Tuning an antibody against a helix-turn-helix domain protein

The site on this helix-turn-helix domain protein posed a mixed chemical problem. Leucine and valine offered some nonpolar surface, but among them lay hydroxyl groups, a histidine, glutamates and arginine. An antibody had to cover the nonpolar parts while leaving the polar groups either a partner or access to water.

Target sequence: MRKASENIRAILAENIRNFRHKKNFSQEELAEKCGLHRTYIGSVERGERNVTLSTLEVLASTLGVSVPELLSKDARP

Starting antibody Fv: VH: QVQLVQSGAEVKKPGASVKVSCKASGYTFIYYAIHWVRQAPGQGLEWMGYIDPEDGSTKYAQNFQDRVTMTRDTSISTAYMELSRLRSDDTAVYYCARTFGPESVTVGFAYWGQGTTVTVSS VL: DIVMSQSPSSLSASVGDRVTITCKSSQSLLYEEYDDNALAWYQQKPGKSPKLLIYWASKRKSGVPDRFSGSGSGTDFTLTISSLQPEDFATYYCQQSLKGSTFGQGTKLEIK

Positions are numbered sequentially along each chain, not by an antibody convention. All structures and binding effects were computed, and none was tested by experiment.

In the starting model, the third heavy-chain loop, CDR-H3, laid F100 against target E32 and G35, P102 against target L36 and V58, and E103 against target L36 and Y40. Light Y34, D36 and W56 surrounded target H37, and light E33 formed a salt bridge with target R49.

The first variant combined heavy Y to T at position 31 with light K to N at position 59. Predicted binding improved, making it the running best. The CDR-H1 tyrosine had rested on target S54 and hydrogen-bonded to E57, whereas threonine only grazed S54 and V58. In CDR-L2, a salt bridge to target E28 became a hydrogen bond. These thinner contacts did not explain the gain.

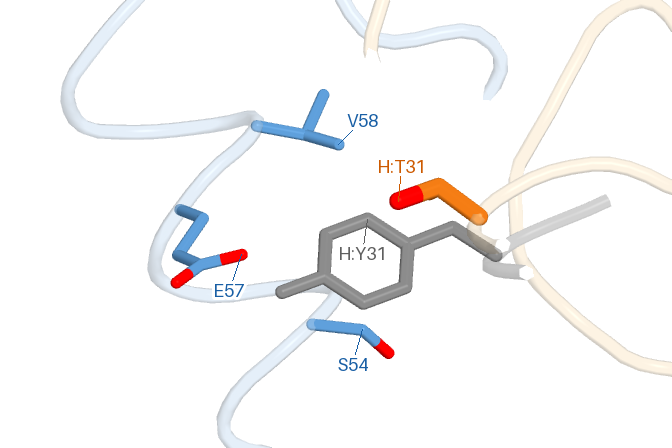
Heavy Y to T at position 31 is shown near target S54, E57 and V58, with the old side chain gray, the new one orange and target residues blue. Throughout, dashed lines are the polar contacts of just the one model drawn; the text follows the consensus of the predictions, so the two can differ.

Three light mutations followed: Y to N at position 34, D to L at position 36 and R to N at position 60. The predicted loss was large, and no reliable pose emerged. Light R60 had hardly reached the target, so the likelier cause lay in CDR-L1, which gave up an aromatic ring and a hydrogen-bonding carboxylate beside target H37.

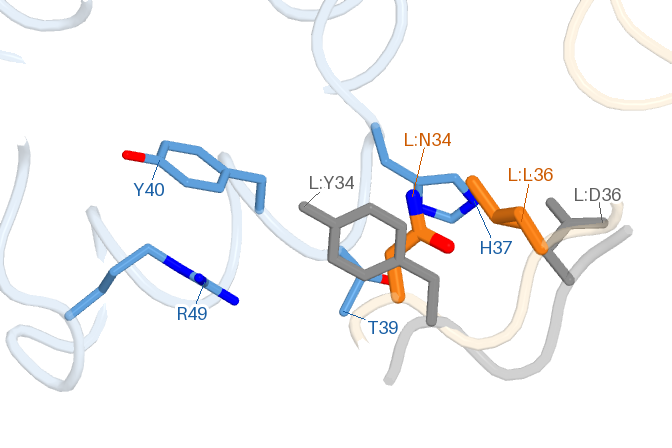
Light Y to N at position 34 and D to L at position 36 are laid onto the earlier pose near target H37, T39, Y40 and R49.

Heavy F to M at position 100 left predicted binding essentially unchanged and was not kept. Methionine only brushed target E32, C34 and G35, suggesting that the ring's closer fit against E32 and G35 was dispensable.

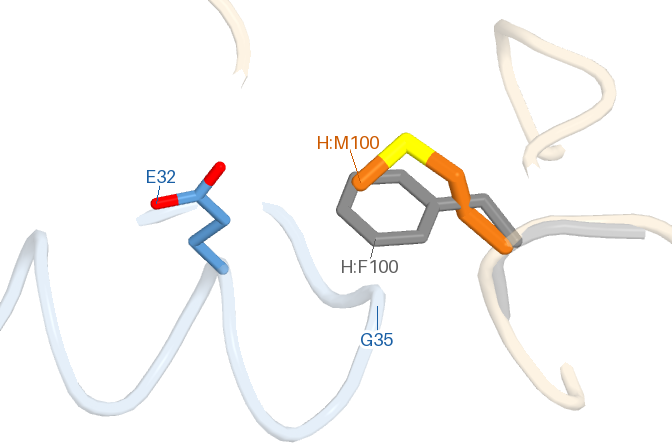
Heavy F to M at position 100 is shown beside target E32 and G35.

Heavy P to N at position 102 and E to D at position 103, with light Y to D at position 34, sharply reduced predicted binding. The complex could not be modeled with confidence. Small polar side chains plausibly made poor cover for target L36, V58 and H37, though no single mutation could be blamed.

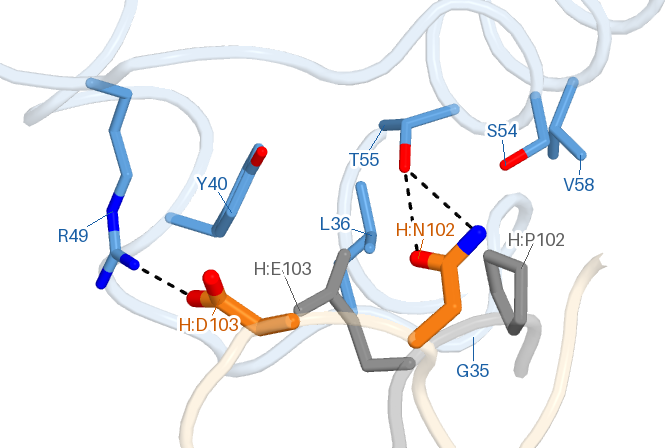
Heavy P to N at position 102 and E to D at position 103 appear near target L36, Y40, T55 and V58.

Light Y to N at position 55, in the framework, gave a predicted gain and joined the running best. Tyrosine had leaned on target E32, while asparagine made no lasting contact. That glutamate lost its hydrogen bond to light S62 but gained a salt bridge with light K61. Removing the ring may have let the opposite charges meet.

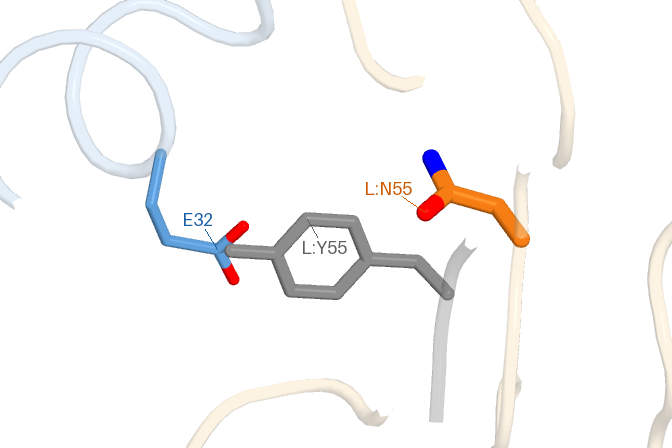
Light Y to N at position 55 is shown with target E32.

Heavy F to H at position 100, with light D to N at position 36 and W to S at position 56, was predicted to be very harmful. No dependable pose was found. Light D36 had hydrogen-bonded to target H37 and paired with target R38, while light W56 lay against H37. Losing both charge and ring may have undone that patch, although the heavy mutation could also have contributed.

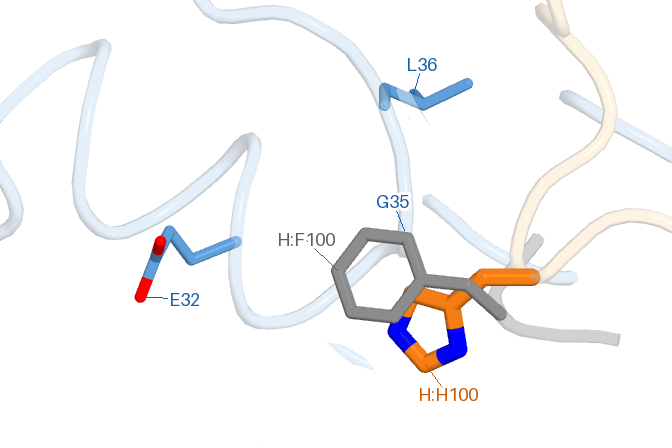
Heavy F to H at position 100 appears near target E32, G35 and L36.

Heavy T to Y at position 31 and light N to K at position 59 restored two starting residues, and predicted binding fell. Tyrosine regained its hydrogen bond to target E57, lysine its salt bridge to target E28, and heavy E103 its hydrogen bonds to target Y40 and T55. Richer contacts were thus a poor guide here, and the running best kept threonine and asparagine.

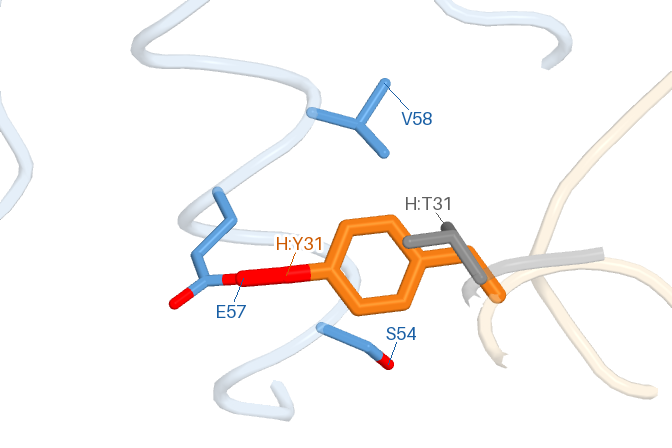
Heavy T to Y at position 31 is shown with target S54, E57 and V58.

Heavy F to M at position 109, in CDR-H3, was predicted to be harmless but offered no advantage and was dropped. Neither side chain made steady contact with the target.

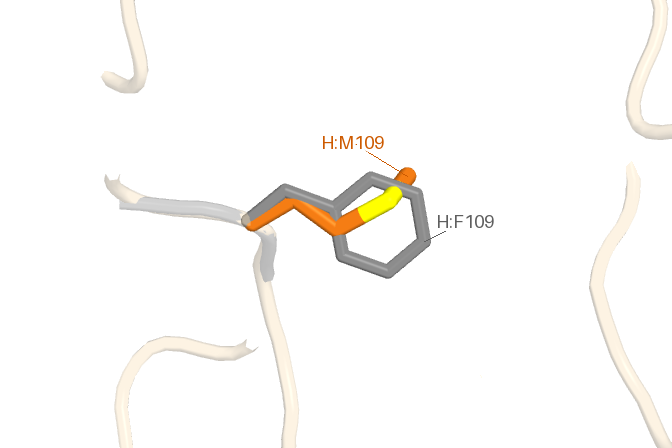
Heavy F to M at position 109 is shown with no target residue close enough to draw.

Heavy F to L at position 100, P to V at position 102 and E to D at position 103 together brought a predicted loss. Leucine kept target G35 but lost E32, valine met target T55 and V58, and aspartate scarcely reached target Y40. Neither heavy 102 nor 103 now covered target L36, a plausible cost.

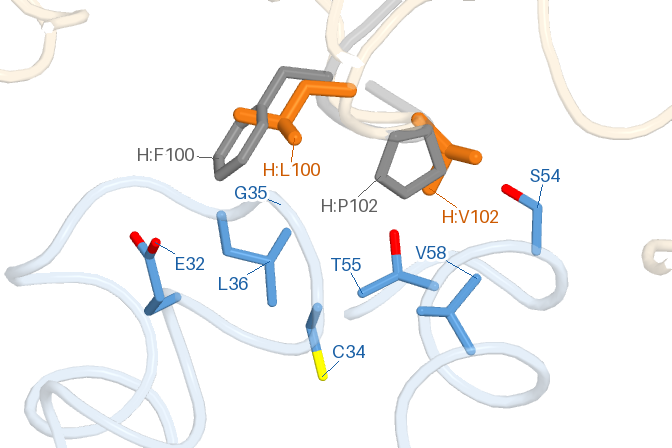
Heavy P to V at position 102 and F to L at position 100 appear near target E32, G35, L36, T55 and V58.

In CDR-H1, heavy I to T at position 30, T to D at position 31 and Y to F at position 32 improved predicted binding, and all three entered the running best. Heavy 30 stayed clear of the target. Where their predecessors had made glancing contact, aspartate settled against target S54, E57 and V58, and phenylalanine against V58. Heavy P102 also gained target T55. Closer packing may have outweighed the repulsion expected between aspartate and target E57.

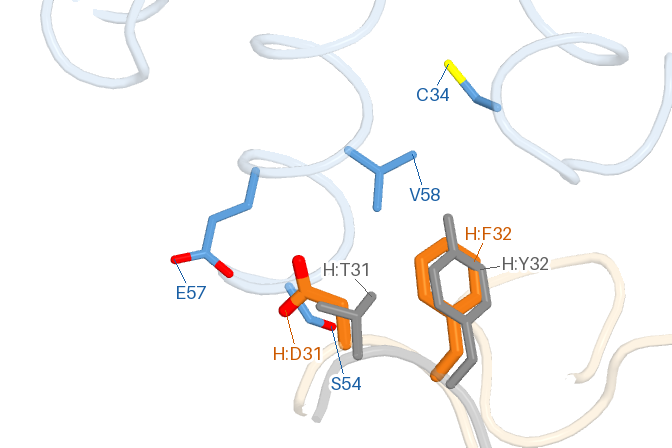
Heavy T to D at position 31 and Y to F at position 32 are shown with target C34, S54, E57 and V58.

Pairing heavy E to M at position 103 with light Y to E at position 34 caused a large predicted loss and left the pose uncertain. The original glutamate had covered target L36 and Y40, and the tyrosine target H37, Y40 and R49, so both partners of Y40 were disturbed at once.

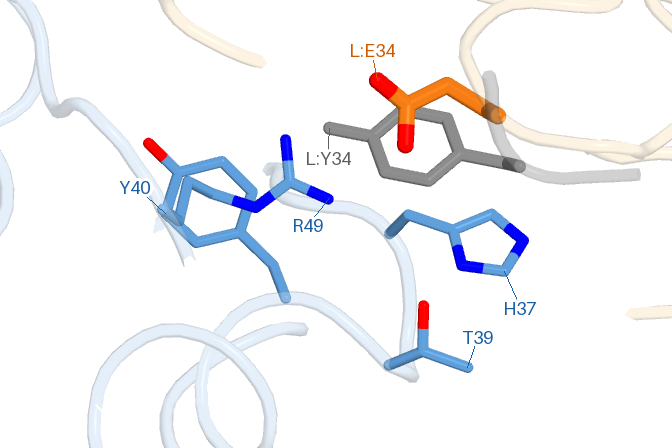
Light Y to E at position 34 is laid onto the earlier pose near target H37, T39, Y40 and R49.

Heavy P to L at position 102 and E to D at position 103, plus light W to M at position 56, greatly reduced predicted binding. With no trustworthy pose, the reason could only be inferred. Proline restricts the backbone and may have shaped CDR-H3 against target L36, T55 and V58, while tryptophan had offered target H37 a broad, flat face.

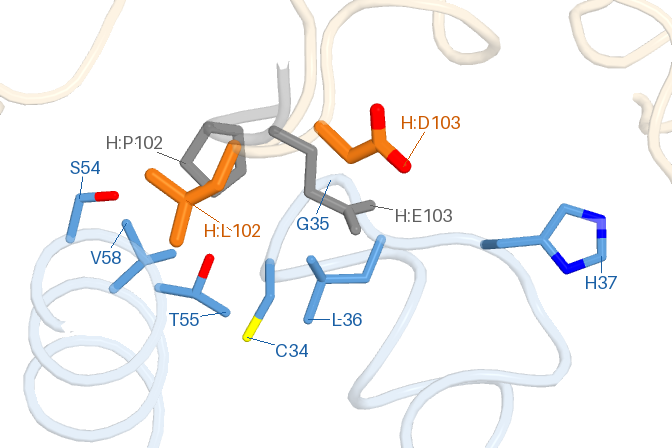
Heavy P to L at position 102 and E to D at position 103 are laid onto the earlier pose near target L36, H37, T55 and V58.

Heavy D to E at position 31 was predicted to be harmful. Glutamate, one methylene longer, stayed against target V58 and the like-charged E57 but lost S54. Since charge was conserved, this single mutation pointed to length and fit.

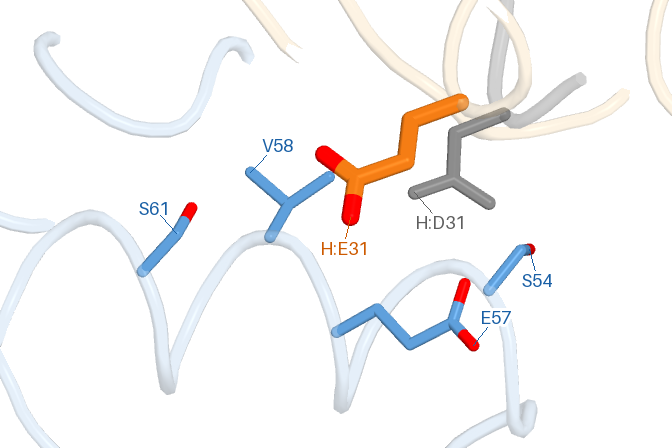
Heavy D to E at position 31 appears beside target S54, E57, V58 and S61.

Heavy D to Y at position 31 with light N to R at position 59 produced a large predicted loss. Tyrosine again hydrogen-bonded to target E57 but lacked aspartate's packing against V58, and arginine brought positive charge close to target R38. Either could have contributed.

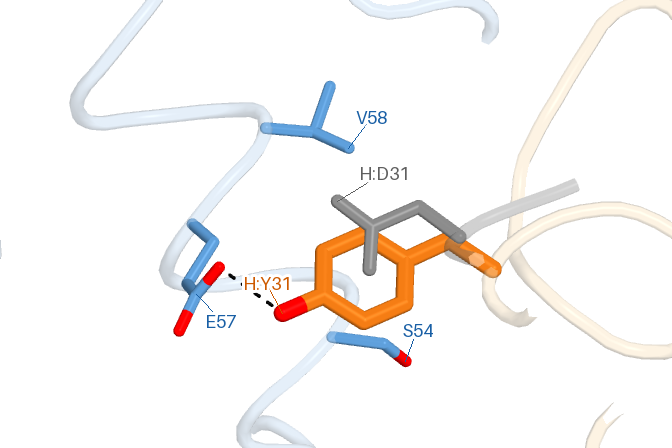
Heavy D to Y at position 31 is shown near target S54, E57 and V58.

With heavy P to F at position 102 and E to V at position 103, predicted binding dropped steeply. The antibody could not be placed reliably. Although target L36 and V58 are nonpolar, greasier side chains apparently could not replace the shape of the original pair.

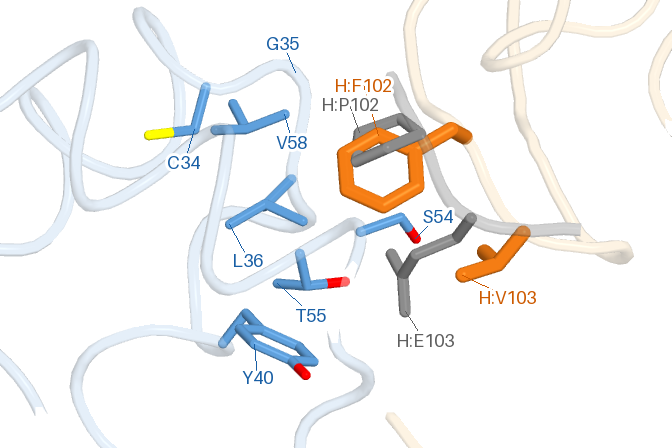
Heavy P to F at position 102 and E to V at position 103 appear near target L36, Y40, T55 and V58.

Heavy T to E at position 30 and E to G at position 103, with light D to E at position 36, were predicted to be very harmful. Heavy 30 still made no steady contact, glycine left target L36 and Y40, and light E36 touched target H37 without the hydrogen bond. The pose shifted, giving light E33 hydrogen bonds to target T52 but taking heavy D31 off target S54 and E57. The lost contacts may have helped orient the antibody.

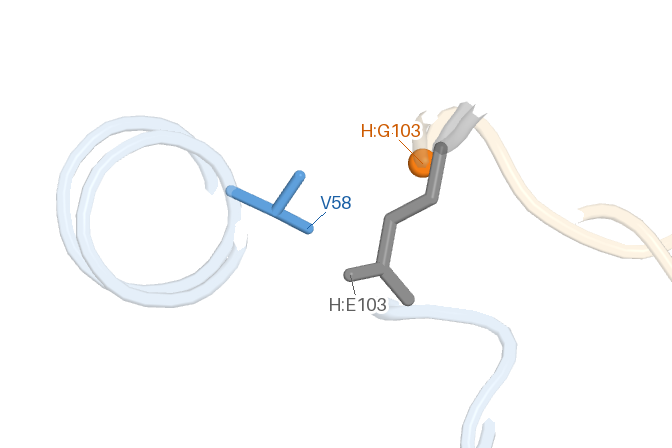
Heavy E to G at position 103 is shown near target V58, with the old binder laid onto the new pose.

The best design overall carried heavy T30, D31 and F32 with light N55 and N59. Its predicted binding was much improved over the start, and its interface was modeled with moderate confidence.

Final sequence: VH: QVQLVQSGAEVKKPGASVKVSCKASGYTFTDFAIHWVRQAPGQGLEWMGYIDPEDGSTKYAQNFQDRVTMTRDTSISTAYMELSRLRSDDTAVYYCARTFGPESVTVGFAYWGQGTTVTVSS VL: DIVMSQSPSSLSASVGDRVTITCKSSQSLLYEEYDDNALAWYQQKPGKSPKLLINWASNRKSGVPDRFSGSGSGTDFTLTISSLQPEDFATYYCQQSLKGSTFGQGTKLEIK

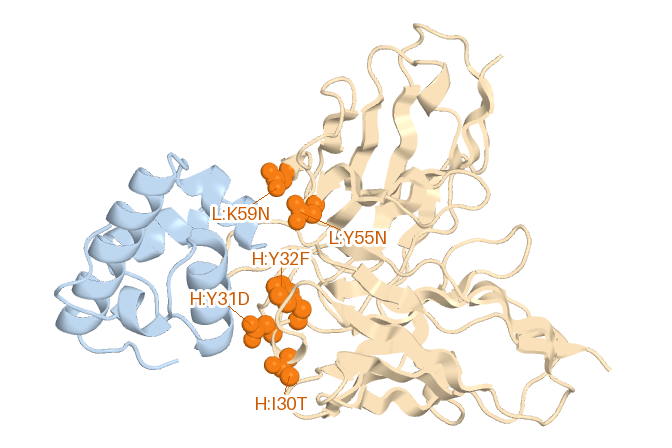
The whole final complex is shown with the target pale blue, the binder pale orange and side chains that differ from the start as orange spheres.

The predictions favored keeping rigid heavy P102 and long, polar heavy E103 over target L36, Y40, T55 and V58. Around target H37 they favored aromatic light Y34 and W56 with hydrogen-bonding light D36. Every variant altering these five lost ground, though none was changed alone. Target S54, E57 and V58 were best served by a short aspartate at heavy 31, alongside phenylalanine at heavy 32. Target E32 was best matched by a small side chain at light 55 and the positive light K61, while target R49 paired with light E33, which was never varied. Heavy 100 and 109 each tolerated methionine.

The predictions argued against lengthening heavy 31 to glutamate, against combining tyrosine there with a positive charge at light 59, and against reshaping heavy 102 and 103 or stripping the rings and carboxylate from around target H37.